The target is a HigA2-like helix-turn-helix domain-containing protein from Halomonas.

Target sequence: MSTARHTAYAAELTDPPRSCPDLDVRDLEKRSRLMRIITRLIAVSDLGSKDIARRAGLPMQKISDLLSGKLEHLSVDELRLVYRTIDPSGPPP

Starting binder: MSLAKKLLKAQAKYMKKIVKKIKKKSKGNFEEEAEELEEELDGMIDAVDNDDDDEYDKYKKKFLKRAKKVFPKDIYRFFRAFLE

Here is the predicted structure of the unmutated complex.
Amino acid sequence: MSTARHTAYAAELTDPPRSCPDLDVRDLEKRSRLMRIITRLIAVSDLGSKDIARRAGLPMQKISDLLSGKLEHLSVDELRLVYRTIDPSGPPP
Amino acid sequence: MSLAKKLLKAQAKYMKKIVKKIKKKSKGNFEEEAEELEEELDGMIDAVDNDDDDEYDKYKKKFLKRAKKVFPKDIYRFFRAFLE
């Protein structure tokens, strides 16, 4: 146990940080900003998931995916529609 | 559970998927760091389920500190943007 962890730790220190070229980091950052804003706005609203789906013009499955952490099933544009549902006067992030 | 709390859990679950994706493509020692990151995200999820804001903040801080150490700046910024 401890010997394997010490060896793994030493090897980590000699390797550069991992990057993942398959990740679209710009897309991921947009998603994270939208989700943070959506979460804060929902916390102060009385809207239910059915209301959000109806106003955003999205199927309930998309809202279910959002609420279960399947964000890869929603596009950035779909997240913007959810955001507009909660704050129609705000600019898209 | 409120809709806002469901979204906090959803964020943490999604972050965990991204950590797993990075772990899958990495070599060597990052697997252990990724497991620690996943445990910290699990701690946040459990804290939401228990309505324990102090515990949530504890694990959030641990996750962000580790993420800053082990990820490139752009990936760290993605995780930070979810939580701060």

All structures and effects on binding described here are a model's predictions, presumably reasonable but not measured.

We begin with Glu32 to His and Glu36 to Gln, on the binder's second helix, where neither glutamate keeps a steady contact with the target. Predicted affinity comes out about level, so the starting design remains the parent, the best design so far and the one the next variant is built on. The new residues make no lasting contact either, which probably explains why losing the charges matters so little.

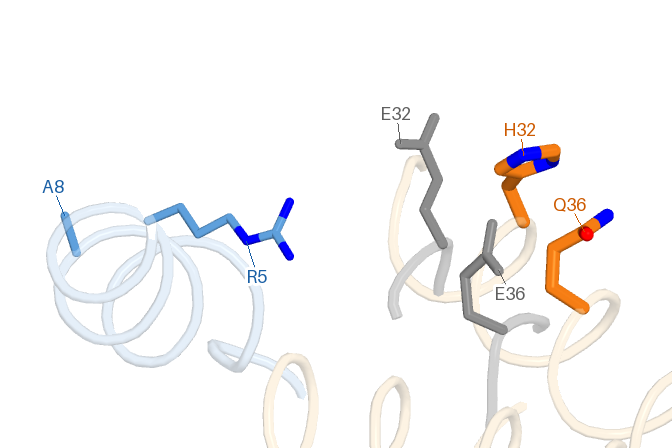
Glu32 to His and Glu36 to Gln, with old side chains in gray, new ones in orange, and target Arg5 and Ala8 in blue. Throughout, dashed lines are the polar contacts of just the one model drawn; only those that persist from model to model count as bonds in the text.

On the binder's fourth helix come Ile75 to Ser and Ala81 to Val. Ile75 grazes target Cys20 and Val25, and Ala81 grazes target Ser32, Arg33 and Arg36. The binder bearing this pair is predicted to underperform the parent. Val81 packs against target Ser32, while Ser75 has no steady partner. The cost could be a lost hydrophobic contact, or valine's poorer fit in a helix.

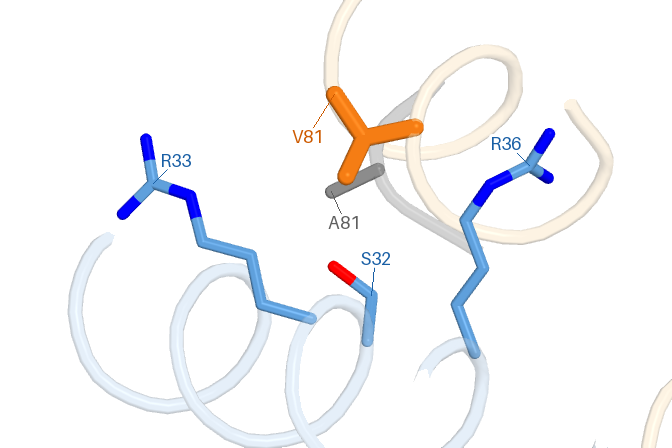
Ala81 to Val, with target Ser32, Arg33 and Arg36.

The next variant combines Ala10 to Val with Glu33 to Asn. Ala10, on the binder's first helix, rests against target Leu67, whereas Glu33 has no steady contact. Computed against the parent, the outcome is strongly negative for binding. The binder can no longer be placed reliably, so I can only suspect that a branched side chain is too bulky at position 10.

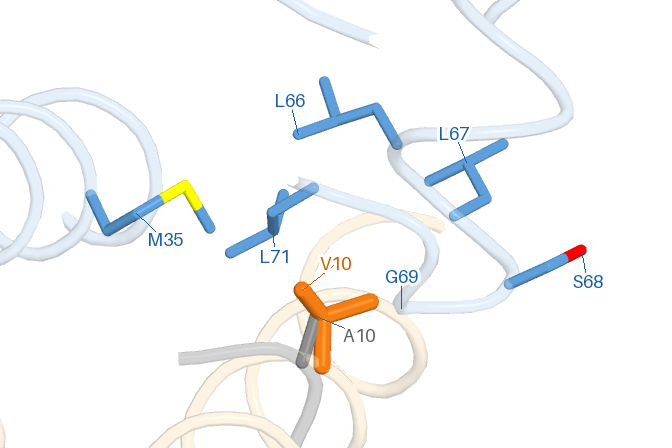
Ala10 to Val, with target Met35, Leu66 through Gly69, and Leu71.

Leu3 to His and Lys25 to Ile alter opposite ends of the first helix. Leu3 lies against target Ile42, Gly48 and Leu67, while Lys25 touches target Cys20 and forms a salt bridge with target Asp22. In this variant, the modelled association is far weaker than in the parent. No convincing arrangement emerges. A polar ring in a hydrophobic patch and a lost charge pair are both plausible causes.

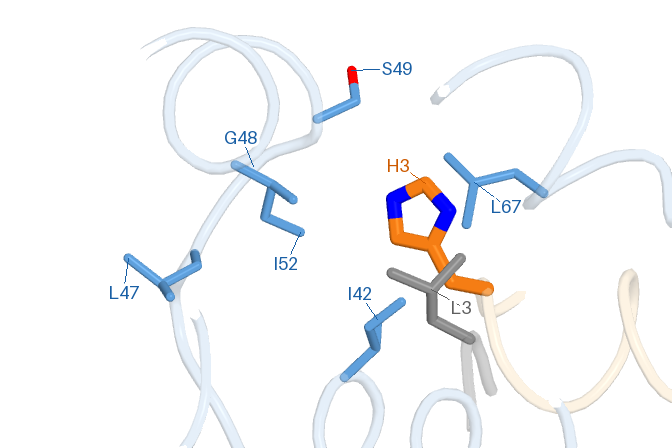
Leu3 to His, with target Ile42, Leu47, Gly48, Ser49, Ile52 and Leu67.

Now the binder is altered by Leu7 to Thr, Tyr14 to Val and Glu33 to Leu. Leu7 nestles among target Thr39, Ile42, Leu66 and Leu67, Tyr14 meets target Leu28 and Leu71, and Glu33 has no steady partner. The predicted grip is greatly loosened. The binding mode is uncertain, but threonine probably fills the leucine's site poorly, and β-branched residues at both 7 and 14 may weaken the helix.

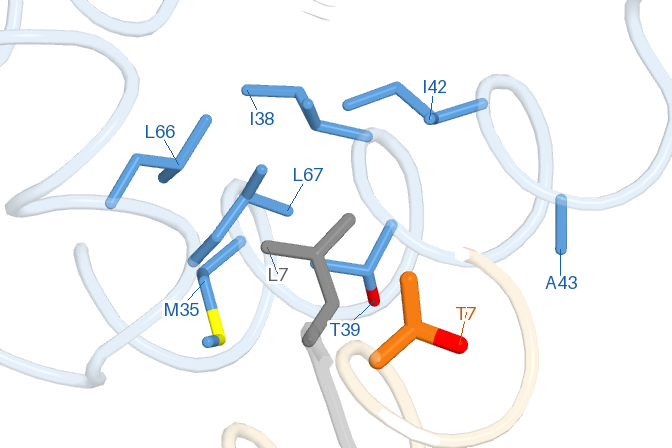
Leu7 to Thr, with target residues including Thr39, Ile42, Leu66 and Leu67.

Next are Lys17 to Asp and Glu84 to Tyr. Lys17 makes a salt bridge with target Glu72, and the backbone of Glu84 hydrogen-bonds to target Arg36. With these mutations, the modelled complex seems more loosely bound. Tyr84 keeps the backbone bond, but Asp17 loses steady contact. I suspect the charge reversal, which sets an acid near the target's glutamate.

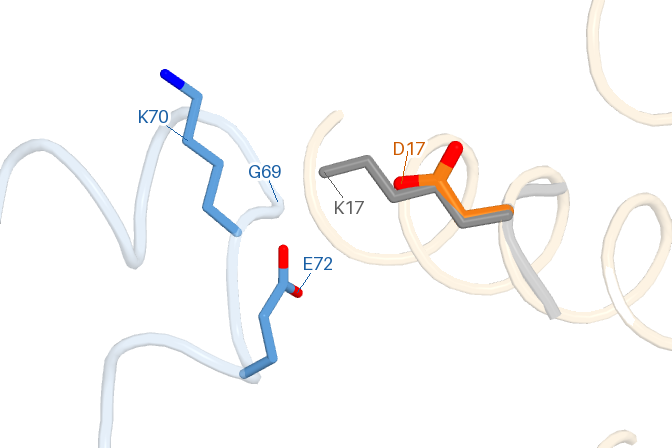
Lys17 to Asp, with target Gly69, Lys70 and Glu72.

Ala81 to Leu and Phe82 to Tyr change neighbors on the fourth helix. Ala81 only skims the target, while Phe82 sits against target Ser32, Met35 and Leu71. Predicted affinity goes down. Leu81 reaches target Glu29, and Tyr82 keeps the phenylalanine's partners except Leu71. The hydroxyl may suit this largely nonpolar site poorly, or the bulkier leucine may displace the helix.

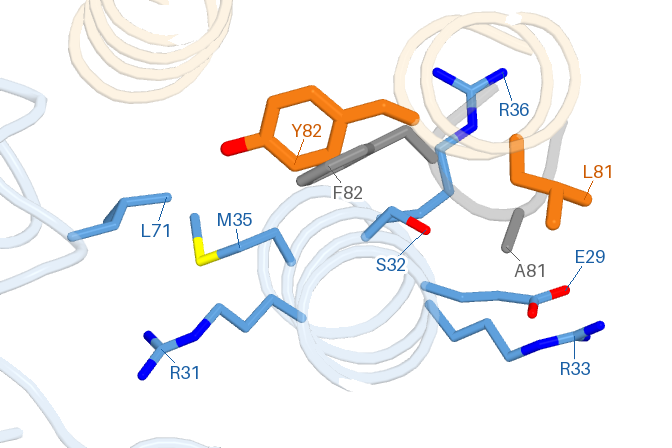
Phe82 to Tyr and Ala81 to Leu, with target residues including Glu29, Ser32, Met35 and Leu71.

Another variant carries Lys6 to Phe, Ala81 to Gln and Phe82 to Leu. Lys6 brushes target Leu67, and the other two lie around target Ser32 as before. This binder is expected to underperform the parent. Its placement is too uncertain to read contacts from. Leucine may cover less of the target than the ring does, but any of the three mutations could be responsible.

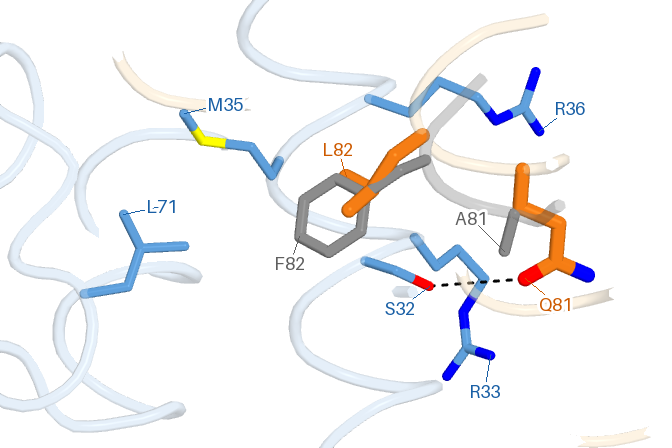
Phe82 to Leu and Ala81 to Gln, with target Ser32, Arg33, Met35, Arg36 and Leu71.

Then come Ala10 to Gln, Tyr14 to Gln and Arg77 to Glu. Ala10 contacts target Leu67, Tyr14 contacts target Leu28 and Leu71, and Arg77 just reaches target Glu29. Relative to the parent, the computed effect on binding is strongly negative. There is again no dependable structure. Crowding at position 10 would fit the earlier valine variant, and Glu77 might also repel target Glu29.

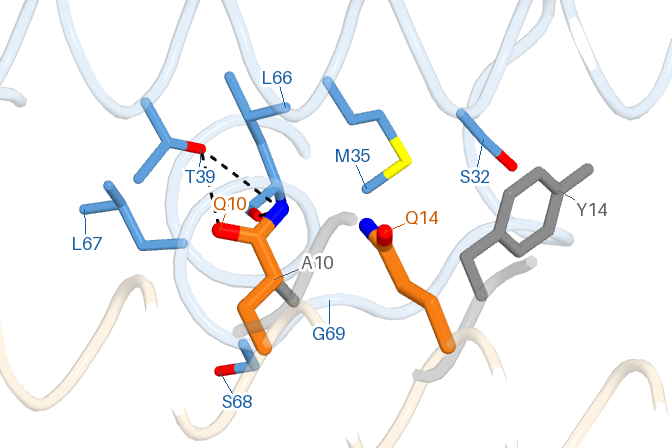
Tyr14 to Gln and Ala10 to Gln, with target Ser32, Met35, Thr39 and Leu66 through Gly69.

Ala10 to Gly and Tyr14 to Phe revisit the same residues facing target Leu67, Leu28 and Leu71. In this variant, the predicted association is stronger than in the parent, and it becomes the new parent. Gly10 lightly touches target Leu67, Ser68 and Gly69, while Phe14 keeps the tyrosine's partners and adds target Gly69. Trimming both side chains may let the helix settle closer to this target loop.

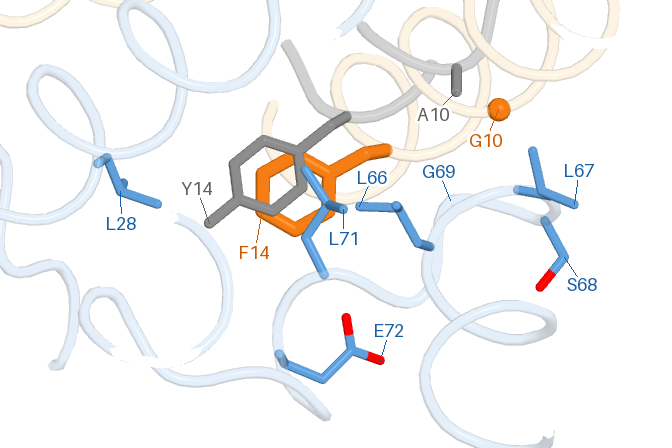
Tyr14 to Phe and Ala10 to Gly, with target residues including Leu28, Leu67, Gly69 and Leu71.

That binder is then altered by Lys17 to Arg and Phe78 to Met. Lys17 pairs with target Glu72, while Phe78 lies on target Leu28 and Ser32, its backbone hydrogen-bonded to the serine. The predicted grip tightens, and both mutations are carried forward. Arg17 keeps the salt bridge and adds a hydrogen bond to the backbone of target Gly69. Met78 retains the backbone bond and lies along target Leu28 and Glu29, though binder Gln11 loses its bond to the backbone of target Met35. Arginine's extra hydrogen-bond donors and methionine's flexibility could each help.

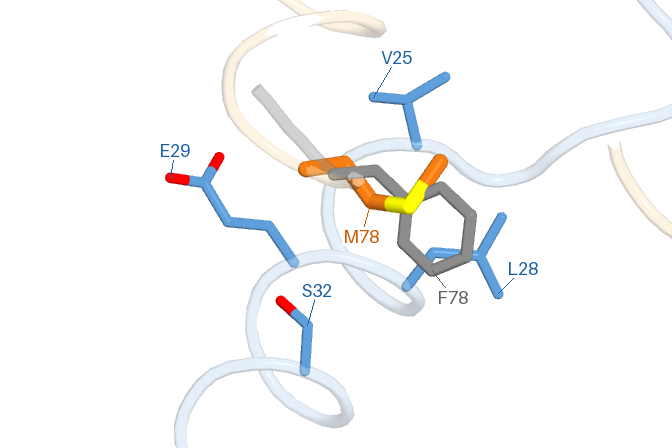
Phe78 to Met, with target Val25, Leu28, Glu29 and Ser32.

Next come Phe14 to His and Ile75 to Met. Phe14 now contacts target Leu28, Leu71 and Glu72, and Ile75 grazes target Val25. With this pair, the modelled complex seems about as tightly bound, so the parent stays. His14 hydrogen-bonds to the backbone of target Gly69 and touches target Leu71, and Met75 settles onto target Cys20 and Val25. These gains may be offset by the ring's lost contacts and the loss of binder Gln11's hydrogen bond to target Thr39.

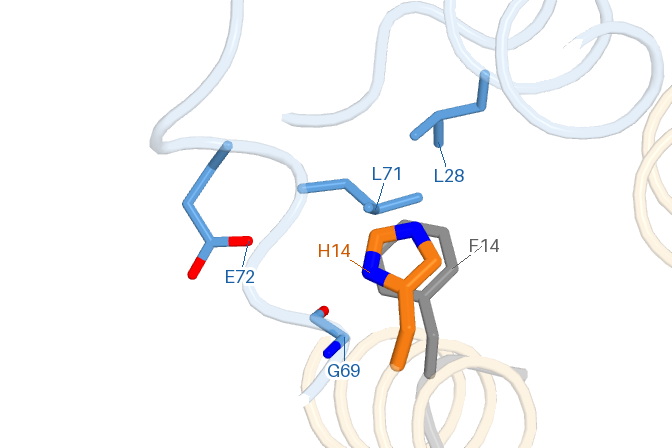
Phe14 to His, with target Leu28, Gly69, Leu71 and Glu72.

Lys6 to Gln, Phe14 to Ser and Phe30 to Leu arrive together. Lys6 brushes target Leu67, Phe14 has the partners just described, and Phe30 rests on target Pro16. Predicted affinity goes up, making this the parent. Ser14 hydrogen-bonds to the backbone of target Gly69 and touches target Leu71, Gln6 packs against target Leu67, and Leu30 has no steady contact. Binder Lys13 and Arg17 gain packing with target Ser68 and Lys70 respectively, and binder Arg77 no longer sits near the like charge of target Arg33. However, binder Gln11 and Arg17 lose their hydrogen bonds to target Thr39 and Gly69. A closer fit along the target loop may outweigh those losses.

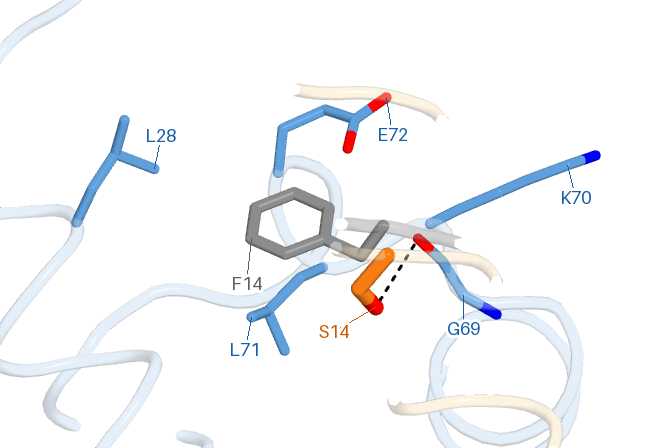
Phe14 to Ser, with target Leu28 and Gly69 through Glu72.

The following variant has Arg17 to Leu and Leu30 to Ile. Arg17 lies against target Lys70 and pairs with target Glu72, while Leu30 has no steady partner. Computed against the parent, the outcome is negative for binding. Leu17 merely skims target Gly69 and Lys70, and Ile30 remains unengaged. As with aspartate at 17, the lost salt bridge is the likeliest explanation.

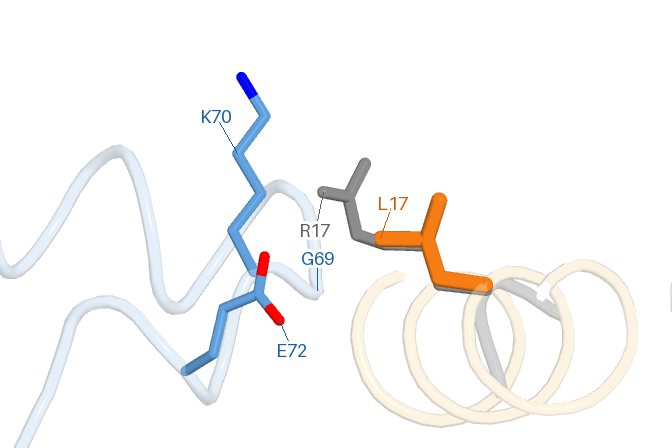
Arg17 to Leu, with target Gly69, Lys70 and Glu72.

Phe82 to Ser and Leu83 to Tyr return to the fourth helix. Phe82 covers target Ser32, Met35 and Leu71, and Leu83 grazes target Arg36. In this variant, the predicted association is weaker than in the parent. Ser82 only brushes target Ser32 and Arg36, Tyr83 gains nothing, and binder Met78 loses its backbone bond to target Ser32. Removing the ring probably leaves a hydrophobic patch uncovered.

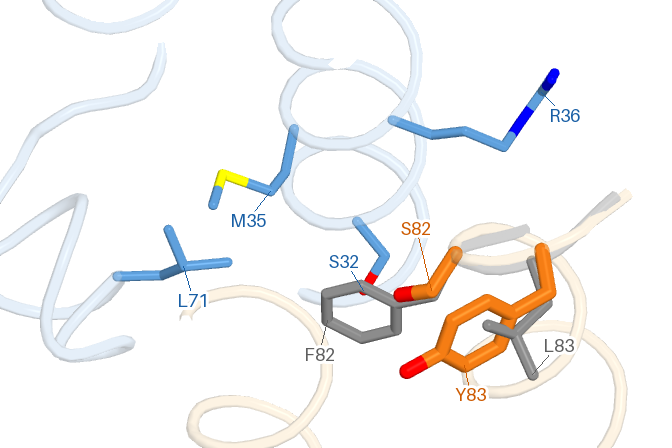
Phe82 to Ser and Leu83 to Tyr, with target Ser32, Met35, Arg36 and Leu71.

The binder is next altered by Ser14 to Arg and Lys69 to Thr. Ser14 hydrogen-bonds to target Gly69 and touches target Leu71, while Lys69, on the binder's third helix, has no steady contact. The predicted grip tightens, and both mutations are kept. Arg14 packs against target Gly69 and Leu71 and hydrogen-bonds to target Ser32 and the backbone of target Leu28, while Thr69 stays unengaged. The binder shifts, so that its Arg17 regains the bond to target Gly69 and its Phe82 meets target Arg36. Its Gln6, Lys13 and Arg17 give up their recently gained packing. Arginine's reach probably drives the gain, although it is not tested alone.

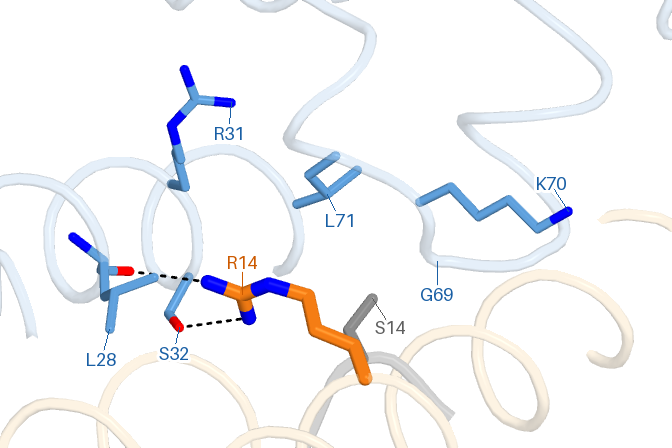
Ser14 to Arg, with target Leu28, Arg31, Ser32, Gly69, Lys70 and Leu71.

This variant is the best overall, predicted to bind far better than the start and with a confidently modelled interface. It carries Lys6 to Gln, Ala10 to Gly, Tyr14 to Arg, Lys17 to Arg, Phe30 to Leu, Lys69 to Thr and Phe78 to Met.

Final binder: MSLAKQLLKGQAKRMKRIVKKIKKKSKGNLEEEAEELEEELDGMIDAVDNDDDDEYDKYKKKFLKRAKTVFPKDIYRMFRAFLE

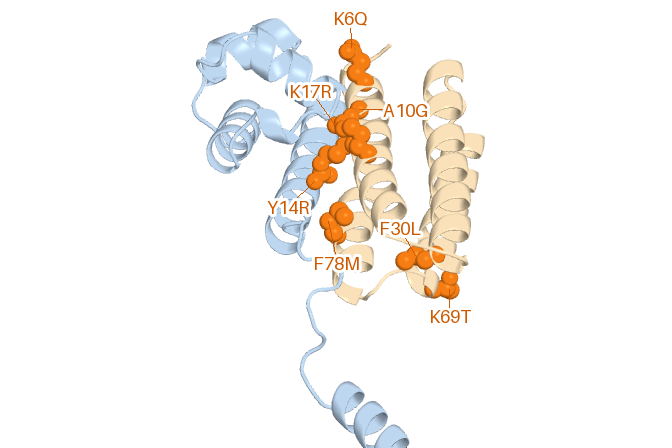
The final complex, with the target in pale blue, the binder in pale orange, and side chains that differ from the start as orange spheres.

The predictions favor a binder that holds this target with its first and fourth helices. They favor leucines at 3 and 7 against target Ile42 and Leu67, and phenylalanine at 82 against target Ser32 and Met35, with methionine suiting position 78 beside target Leu28. Position 10 does best as glycine or alanine, and 81 as alanine. Positive side chains are favored at 17, near target Gly69 and Glu72, and at 25, opposite target Asp22. Position 14 need not be aromatic, and the best design has an arginine there that both packs and hydrogen-bonds.

The predictions argue against bulk at 10 or 81, polar replacements for Leu3, Leu7 or Phe82, and loss of the positive charge at 17 or 25. Because every variant combines mutations, each of these single-position preferences remains an inference.